Student: The target is a protein from Pseudomonadota with an NTF2 fold immunity protein domain, possibly shown here as that domain alone.

Target: MENAKEILFKFFDEMYLWNKDAYQYTQENGFSSKTQKVLLSILEPIVKKFCTKKISDRISVKCSEIPKYDKNNLLLERTEEINKNKIAFYIRELNRSKSLYKYTLIYKNGVWLIDRKDWFVEFDNKWEKHYI

Starting binder: NIQEEAVRFALQLLEKLKNKAIEDGGLFRVQKVKRIEEFIEKTPLSELELELLGFYEKFLEESAKEEDIDDDSLEFKLMQFIEQLF

Folding the sequences together gives this model.
Amino acid sequence: MENAKEILFKFFDEMYLWNKDAYQYTQENGFSSKTQKVLLSILEPIVKKFCTKKISDRISVKCSEIPKYDKNNLLLERTEEINKNKIAFYIRELNRSKSLYKYTLIYKNGVWLIDRKDWFVEFDNKWEKHYI
Amino acid sequence: NIQEEAVRFALQLLEKLKNKAIEDGGLFRVQKVKRIEEFIEKTPLSELELELLGFYEKFLEESAKEEDIDDDSLEFKLMQFIEQLF
């Protein structure tokens, strides 16, 4: 039985690999609607494995030379136990942006799942719902 | 340090523009924003500092007026700024 933090960091590992592969695929095949469909079909099972259905509207195919979700470039700054079935992790990117994200996980049917990702918009001083 | 703040501001603005592009289904816009983001991440601060500082100071001035800033206006201003760097 994996705890919430273990689930989140396994999600980071799988997303990291997808981002790397997606960039290479795009470099080899071009950026088109067909390429997008292929990459999305590979992304959706990862999202289904780690996330609630609520996240399904918050995925997109995006990739870059420097892959996102590299856990060596992410810092867990804070953990907030909201209740026994709900926990939030505050994750800081260690790049020039120093973006702050909040991942909210819920315990459901014996497993922790990612239910929400939020991004702190510094210039608005507000949390916004974000994309995976 | 103010230069680092200007870089962080530009990167945050790009993130908002990327989210808007995703929401709108603008696949090529998403990738264009990602390319600009990577340029800013890779480019030495000394090459970026004056241009980004100028952009950031304009943003602070406009925000002090408490005007609504729409995504298209922000995108236009950032693209103009980036064109001056390229």
């Amino acid at each position: 039985m994996e705890n919430a933090k273990e689930i989140l960091f396994k999600f980071f590992d799988e997303m990291y690999l997808w981002n790397k592969d997606a960039y290479q695929y795009t470099q080899e095949n071009g950026f088109s609607s067909k390429t997008q469909k292929v990459l999305l079909s590979i992304l959706e099972p990862i999202v289904k494995k780690f996330c609630t259905k609520k996240i399904s509207d918050r995925i997109s195919v995006k990739c870059s030379e420097i892959p996102k979700y590299d856990k060596n470039n992410l810092l867990l700054e804070r953990t907030e136990e909201i209740n026994k079935n709900k926990i939030a992790f505050y994750i800081r990117e260690l790049n020039r942006s120093k973006s702050l994200y909040k991942y909210t996980l819920i315990y459901k049917n014996g497993v922790w799942l990612i239910d929400r990702k939020d991004w702190f918009v510094e210039f608005d001083n507000k949390w916004e719902k974000h994309y995976i | 340090n103010i230069q680092e703040e200007a870089v962080r501001f530009a990167l945050q603005l790009l993130e908002k523009l990327k989210n808007k592009a995703i929401e709108d289904g603008g696949l090529f816009r998403v990738q264009k924003v990602k390319r600009i983001e990577e340029f800013i991440e890779k480019t030495p601060l000394s090459e970026l500092e004056l241009e980004l500082l100028g952009f950031y100071e304009k943003f602070l001035e406009e925000s002090a007026k408490e005007e609504d800033i729409d995504d298209d206006s922000l995108e236009f201003k950032l693209m103009q700024f980036i064109e001056q760097l390229f």

Where is the site?

Tutor: It spans the target's loops around Lys62 to Ile66 and Asn95 to Ser99, plus Phe31 and a stretch from Trp119 to Tyr131. The binder, an 86-residue helical miniprotein, meets it mainly with its first two helices. All structures and binding outcomes here come from computation, not measurement.

Student: Each step changes the best design so far, the parent sequence. Do Q12K, N19Q, I22M and P44W together gain or lose affinity?

Tutor: They are predicted to lose a great deal, leaving no reliable bound structure. In the parent, binder Gln12 lies against target Trp119 and Phe123 and hydrogen-bonds to the Glu122 backbone, while binder Asn19 and Ile22 touch target Tyr131. Lysine cannot accept hydrogen bonds as glutamine does, which may matter, but no single change can be blamed.

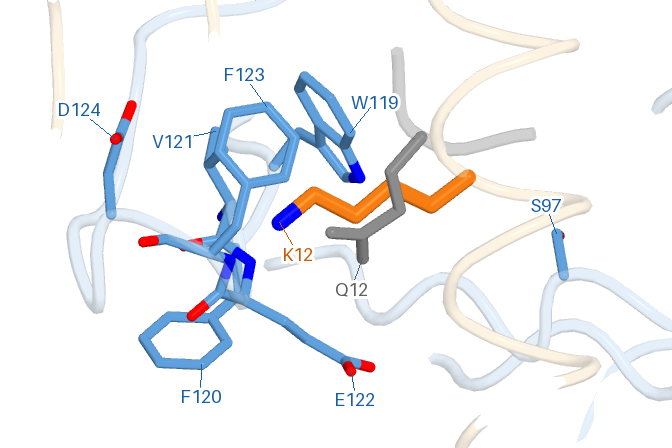
Q12K laid onto the parent's pose near target Trp119, Glu122 and Phe123, with the old side chain gray, the new one orange and target residues blue. The close-ups each come from a single predicted structure, whose polar contacts are dashed; only those that persist from model to model count as bonds in the text.

Student: Is a variant with N19P, E38P, I40M and T43M predicted to bind more strongly?

Tutor: No, far more weakly, with no dependable placement. Binder Asn19 normally hydrogen-bonds to target His130, and binder Glu38 to the backbone of target Glu65 and Ile66. Proline can make neither side-chain bond and may distort both helices, including the stretch where binder Ile40 and Thr43 offer their backbone to target Arg96.

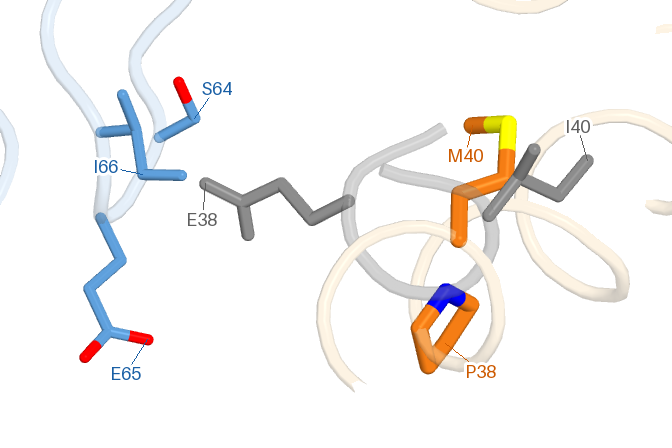
E38P and I40M laid onto the parent's pose, with target Ser64, Glu65 and Ile66.

Student: True or false: I22G, L48M and F59I would favor binding.

Tutor: False; they are predicted to disfavor it heavily, and the docking becomes uncertain. Glycine removes the binder side chain covering target Ser60 and Tyr131, and tends to loosen helices. Binder Leu48 and Phe59 have little or no target contact, so any effect there may come through the fold.

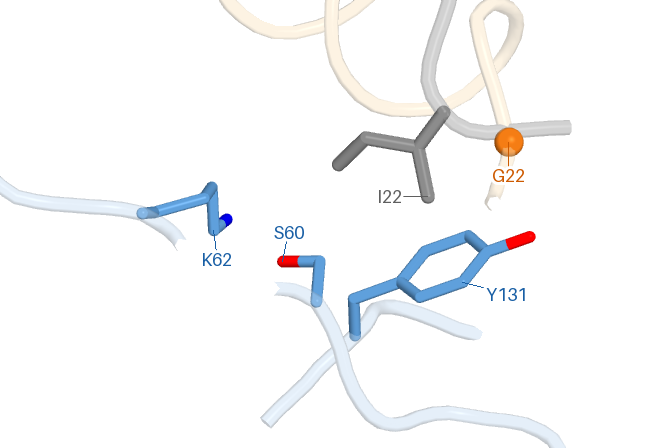
I22G with target Ser60, Lys62 and Tyr131.

Student: Does E38D gain or lose affinity?

Tutor: It gains in the prediction and becomes the parent sequence. In the binder's second helix, the shorter aspartate keeps the hydrogen bond to the target's Glu65 backbone, but here gives up the Ile66 bond and the Ser64 contact. It also remains near Glu65's negative charge. A shorter, less flexible acid may suit this loop, though the contacts don't explain the gain.

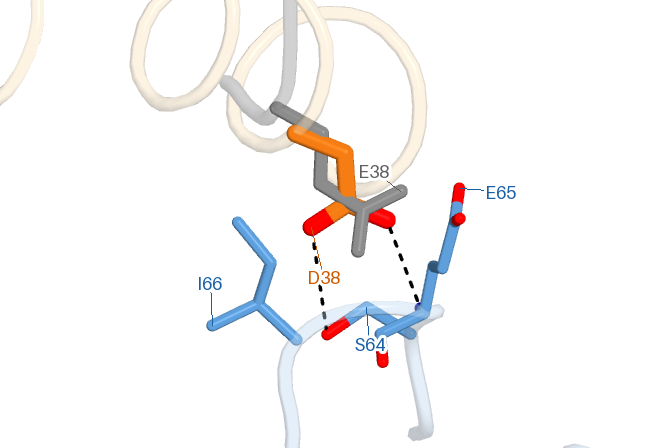
E38D with target Ser64, Glu65 and Ile66.

Student: Would L27V, Q31L, K34H and L45Y make it bind more strongly?

Tutor: No, predicted binding is comparable, so the parent stays. Binder Leu31 still touches target Phe31 but cannot keep glutamine's hydrogen bond to the target's Cys63 backbone. Binder His34 picks up a bond to that same residue, perhaps compensating. The binder's Val27 and Tyr45 keep their predecessors' partners.

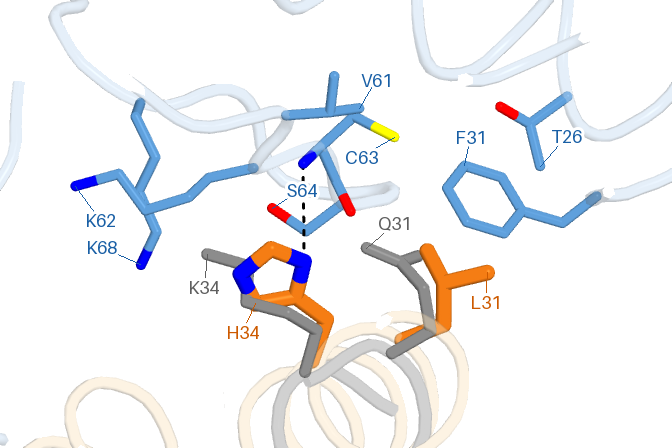
K34H and Q31L with target Phe31, Lys62, Cys63 and Ser64.

Student: True or false: N19Q alone would favor binding.

Tutor: False; it is predicted to disfavor it and is dropped. The longer amide, in the binder's first helix, still hydrogen-bonds to target His130 but now rests against that residue instead of Tyr131. Losing the tyrosine contact may be the cost in this setting.

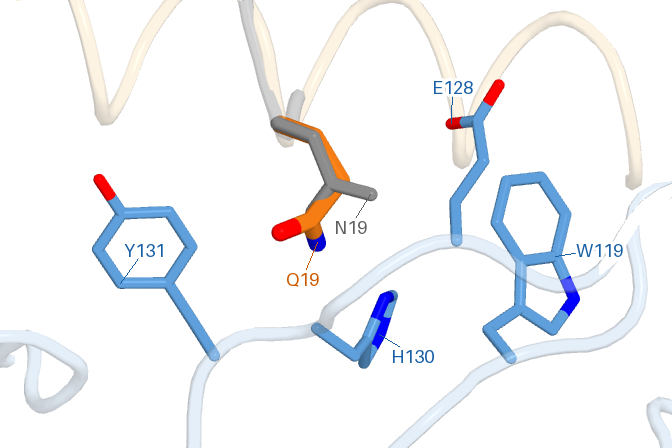
N19Q with target His130 and Tyr131.

Student: What happens to affinity with L13S, E15P, E41Q and T43S?

Tutor: It is predicted to fall sharply, and no trustworthy complex emerges. In the parent, binder Leu13 touches target Phe123, binder Glu15 hydrogen-bonds to target His130, and binder Glu41 and Thr43 bond to target Arg96. Proline in the middle of the first helix is a plausible culprit, but several contacts are disturbed at once.

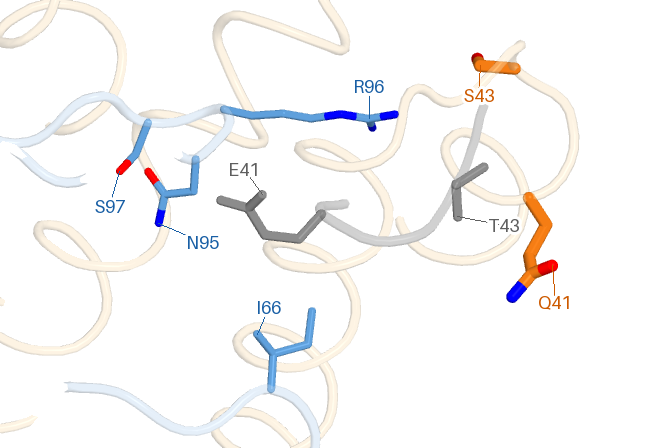
E41Q and T43S laid onto the parent's pose, with target Ile66, Asn95 and Arg96.

Student: Is the variant with K18E, N19Q, L50P and F59G expected to bind more strongly?

Tutor: Yes, it appears to, and all four changes enter the parent sequence. Binder Lys18 only grazes target Lys62, whereas Glu18 settles against it, a better match of charges. Binder Gln19 now touches both target His130 and Tyr131 and hydrogen-bonds to each, reaching the tyrosine through its backbone. Binder Glu15 adds bonds to target Ser99 and Tyr101, despite nearing the acidic Glu93. The binder's Pro50 and Gly59 lie off the interface.

Since N19Q alone is predicted to hurt, its value may depend on the accompanying changes, and none can take sole credit.

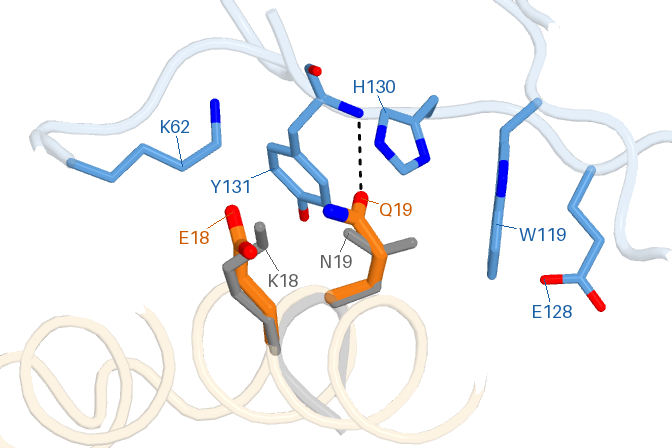
N19Q and K18E with target Lys62, His130 and Tyr131.

Student: True or false: Q12R, E18R and E41D would favor binding.

Tutor: False; the prediction is much worse, with no convincing docked arrangement. Binder Arg18 would bring positive charge to target Lys62, and Arg12 must fit a bulky group where glutamine meets target Trp119, Glu122 and Phe123. Binder Asp41 may be too short for glutamate's bond to the target's Arg96 backbone. Any of these could contribute.

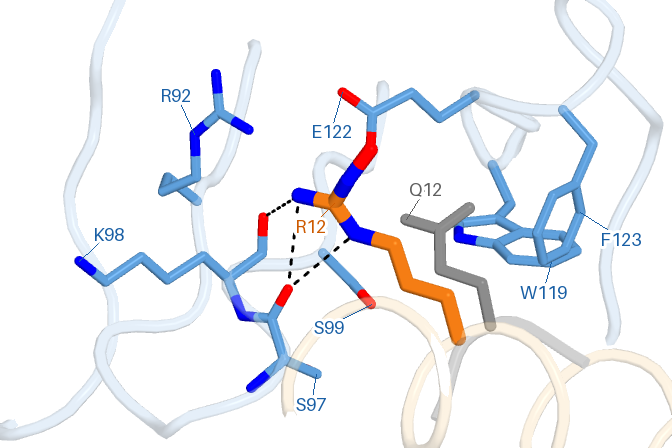
Q12R with target Ser97, Trp119, Glu122 and Phe123.

Student: Does I40L gain or lose affinity?

Tutor: Neither, by prediction, so Ile40 stays. This binder position hydrogen-bonds to target Arg96 through its backbone, which leucine does equally well.

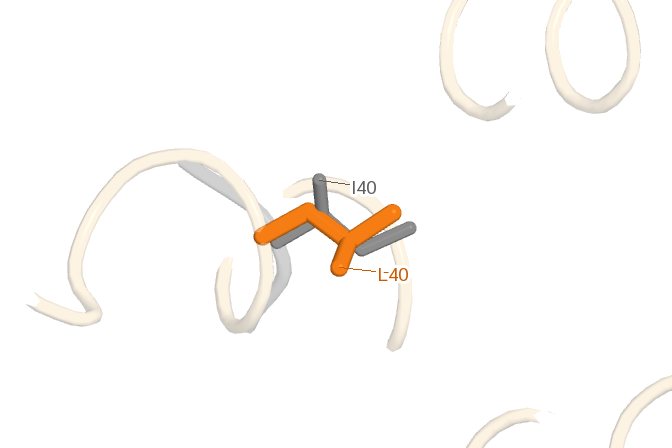
I40L, with no target residue near enough to be drawn.

Student: Do E18D, F28P and D38E give stronger predicted binding?

Tutor: No, much weaker, even though binder Asp18 forms a salt bridge with target Lys62. Proline at binder position 28 nearly abandons phenylalanine's contact with target Phe31 and may bend the second helix. Binder Glu38 keeps the backbone bonds to target Glu65 and Ile66 that aspartate makes in this parent, but undoes an earlier gain. Binder Gln19 also loses its bond to target Tyr131.

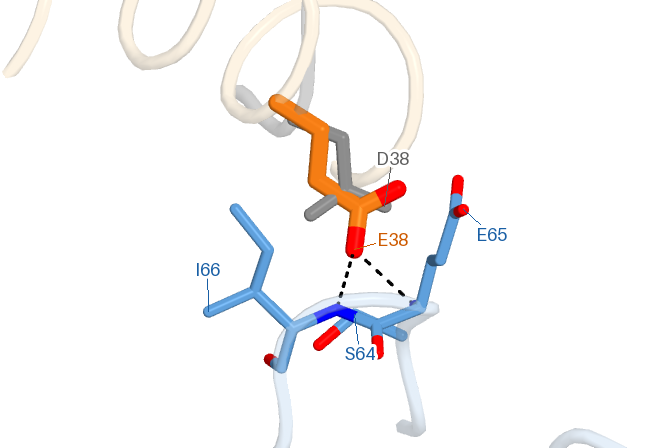
D38E with target Ser64, Glu65 and Ile66.

Student: True or false: R8K would favor binding.

Tutor: False; predicted binding is essentially unaffected, and the parent stays. Either residue in the binder's first helix lies along target Ser97 and Lys98 and forms a salt bridge with Glu122. A long, positive side chain seems to suffice.

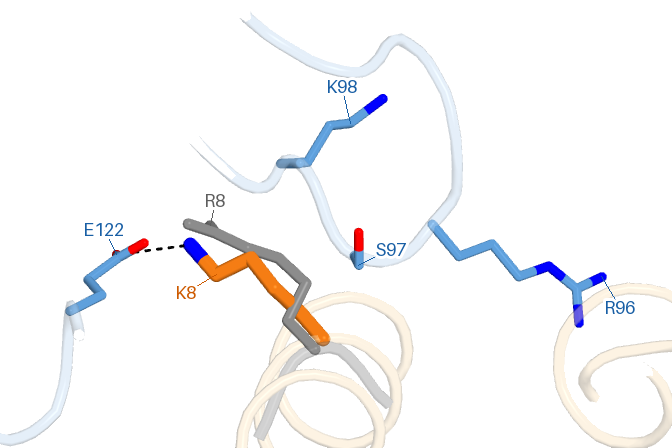
R8K with target Ser97, Lys98 and Glu122.

Student: Is affinity gained or lost with K34Q, E62K, D71E and K77E?

Tutor: The prediction shows neither, so none is kept. Binder Gln34 escapes lysine's repulsion with target Lys68 and shifts from target Ser64 to Lys62, but binder Gln31 loses its bond to target Cys63. These effects may cancel. Binder Glu71 remains near the similarly charged target Asp124, and binder positions 62 and 77 make no lasting contact.

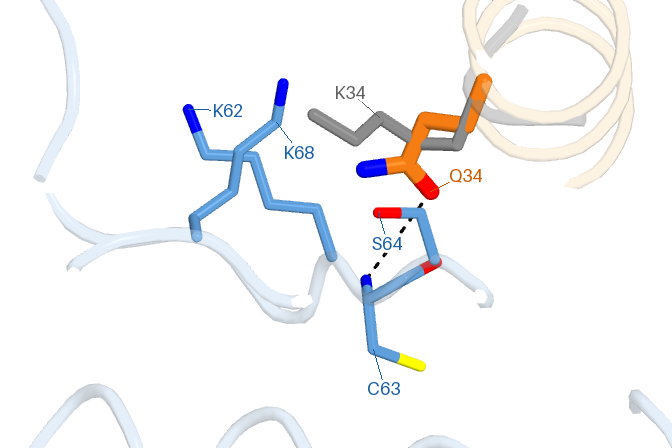
K34Q with target Lys62, Ser64 and Lys68.

Student: Are R8K, E62M and Q80A together predicted to bind more strongly?

Tutor: Yes, and this becomes the parent sequence. Binder Lys8 keeps arginine's partners and is neutral alone, which points toward the other changes or the combination. Yet binder Met62 and Ala80 have no steady hold on the target, so the effect may be indirect. Binder Val30 gains contact with target Lys62, binder Ile69 meets target Phe123, and binder Asp71 no longer sits close to the acidic target Asp124.

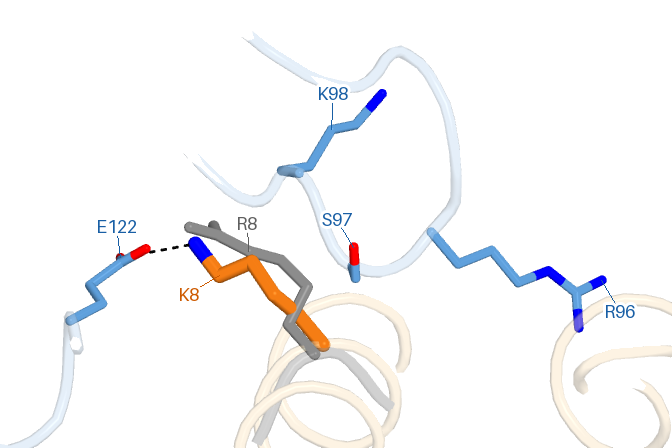
R8K with target Arg96, Ser97, Lys98 and Glu122.

Student: True or false: K8R, Q19N, D38E and K65N would favor binding.

Tutor: False; they are predicted to disfavor it and are discarded. Binder Asn19 lacks glutamine's bond to the target's Tyr131 backbone, and binder Arg8 comes near the positive target Arg92. Binder Glu38 adds contact with target Ser64, yet again appears in a weaker design than aspartate. Binder position 65 is away from the site. The individual shares cannot be separated.

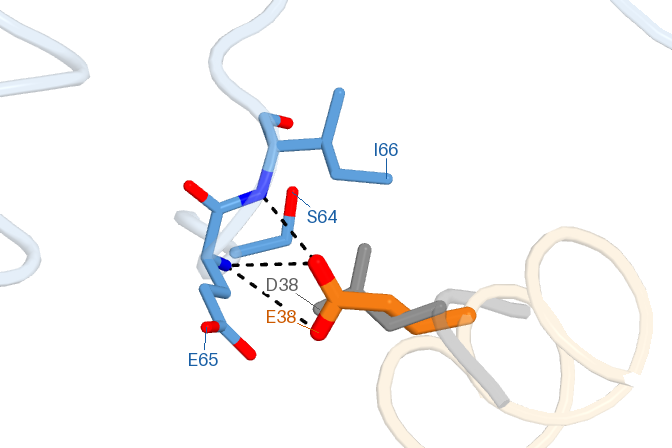
D38E with target Ser64, Glu65 and Ile66.

Student: Do Q12M, E15P, K16M and L48G gain or lose affinity?

Tutor: They lose heavily in the prediction. Binder Met12 cannot make glutamine's hydrogen bonds to target Ser97 and Glu122, and Pro15 loses those to target Ser99, Tyr101 and His130. Binder Met16 still touches target Trp119 and Phe123 but forfeits the salt bridges to Asp124 and Glu128. Binder Gly48 gives up a faint touch on target Arg96. Nonpolar contact seems a poor replacement for this polar network, and proline may also deform the helix.

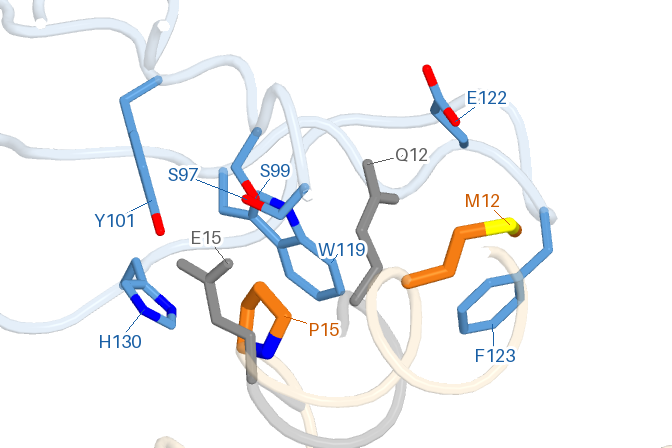
Q12M and E15P with target Ser97, Ser99, Tyr101, Trp119, Glu122 and His130.

Student: Which design is best overall, and what does this target want?

Tutor: The best carries R8K, K18E, N19Q, E38D, L50P, F59G, E62M and Q80A. Its modelled interface is confident, and it is predicted to bind far better than the start.

Final binder: NIQEEAVKFALQLLEKLEQKAIEDGGLFRVQKVKRIEDFIEKTPLSELEPELLGFYEKGLEMSAKEEDIDDDSLEFKLMAFIEQLF

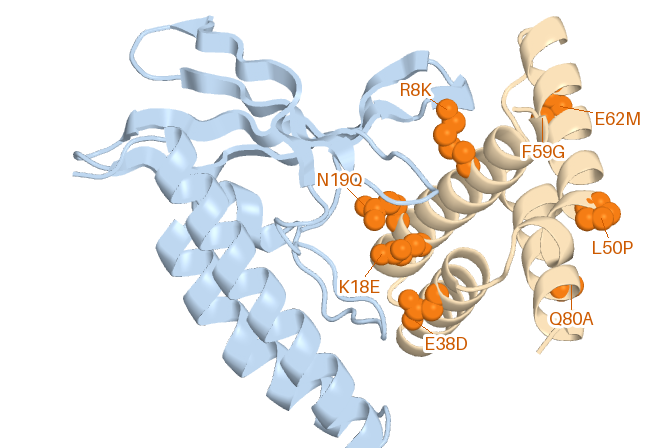
The final complex, with the target pale blue, the binder pale orange and side chains that differ from the start as orange spheres.

Tutor: The predictions favor a first helix with long polar side chains that both lie against the target's aromatic rings and bond to nearby groups. That means binder Gln12 by target Glu122 and Phe123, binder Glu15 by target Ser99, Tyr101 and His130, and binder Lys16 by target Asp124 and Glu128, though these are only changed in groups. Binder position 8 takes lysine or arginine. Binder Glu18 and Gln19 are favored in combination, near target Lys62, His130 and Tyr131.

From the rest of the binder, the predictions favor hydrophobic Ile22 on target Tyr131 and Phe28 on target Phe31, the short acid Asp38 at the target's Glu65 loop, and bonds to target Arg96 from positions 40, 41 and 43. The clearest single-change evidence supports Asp38. They argue against proline within the two contacting helices, glycine at position 22, and replacing the first helix's polar network with nonpolar side chains.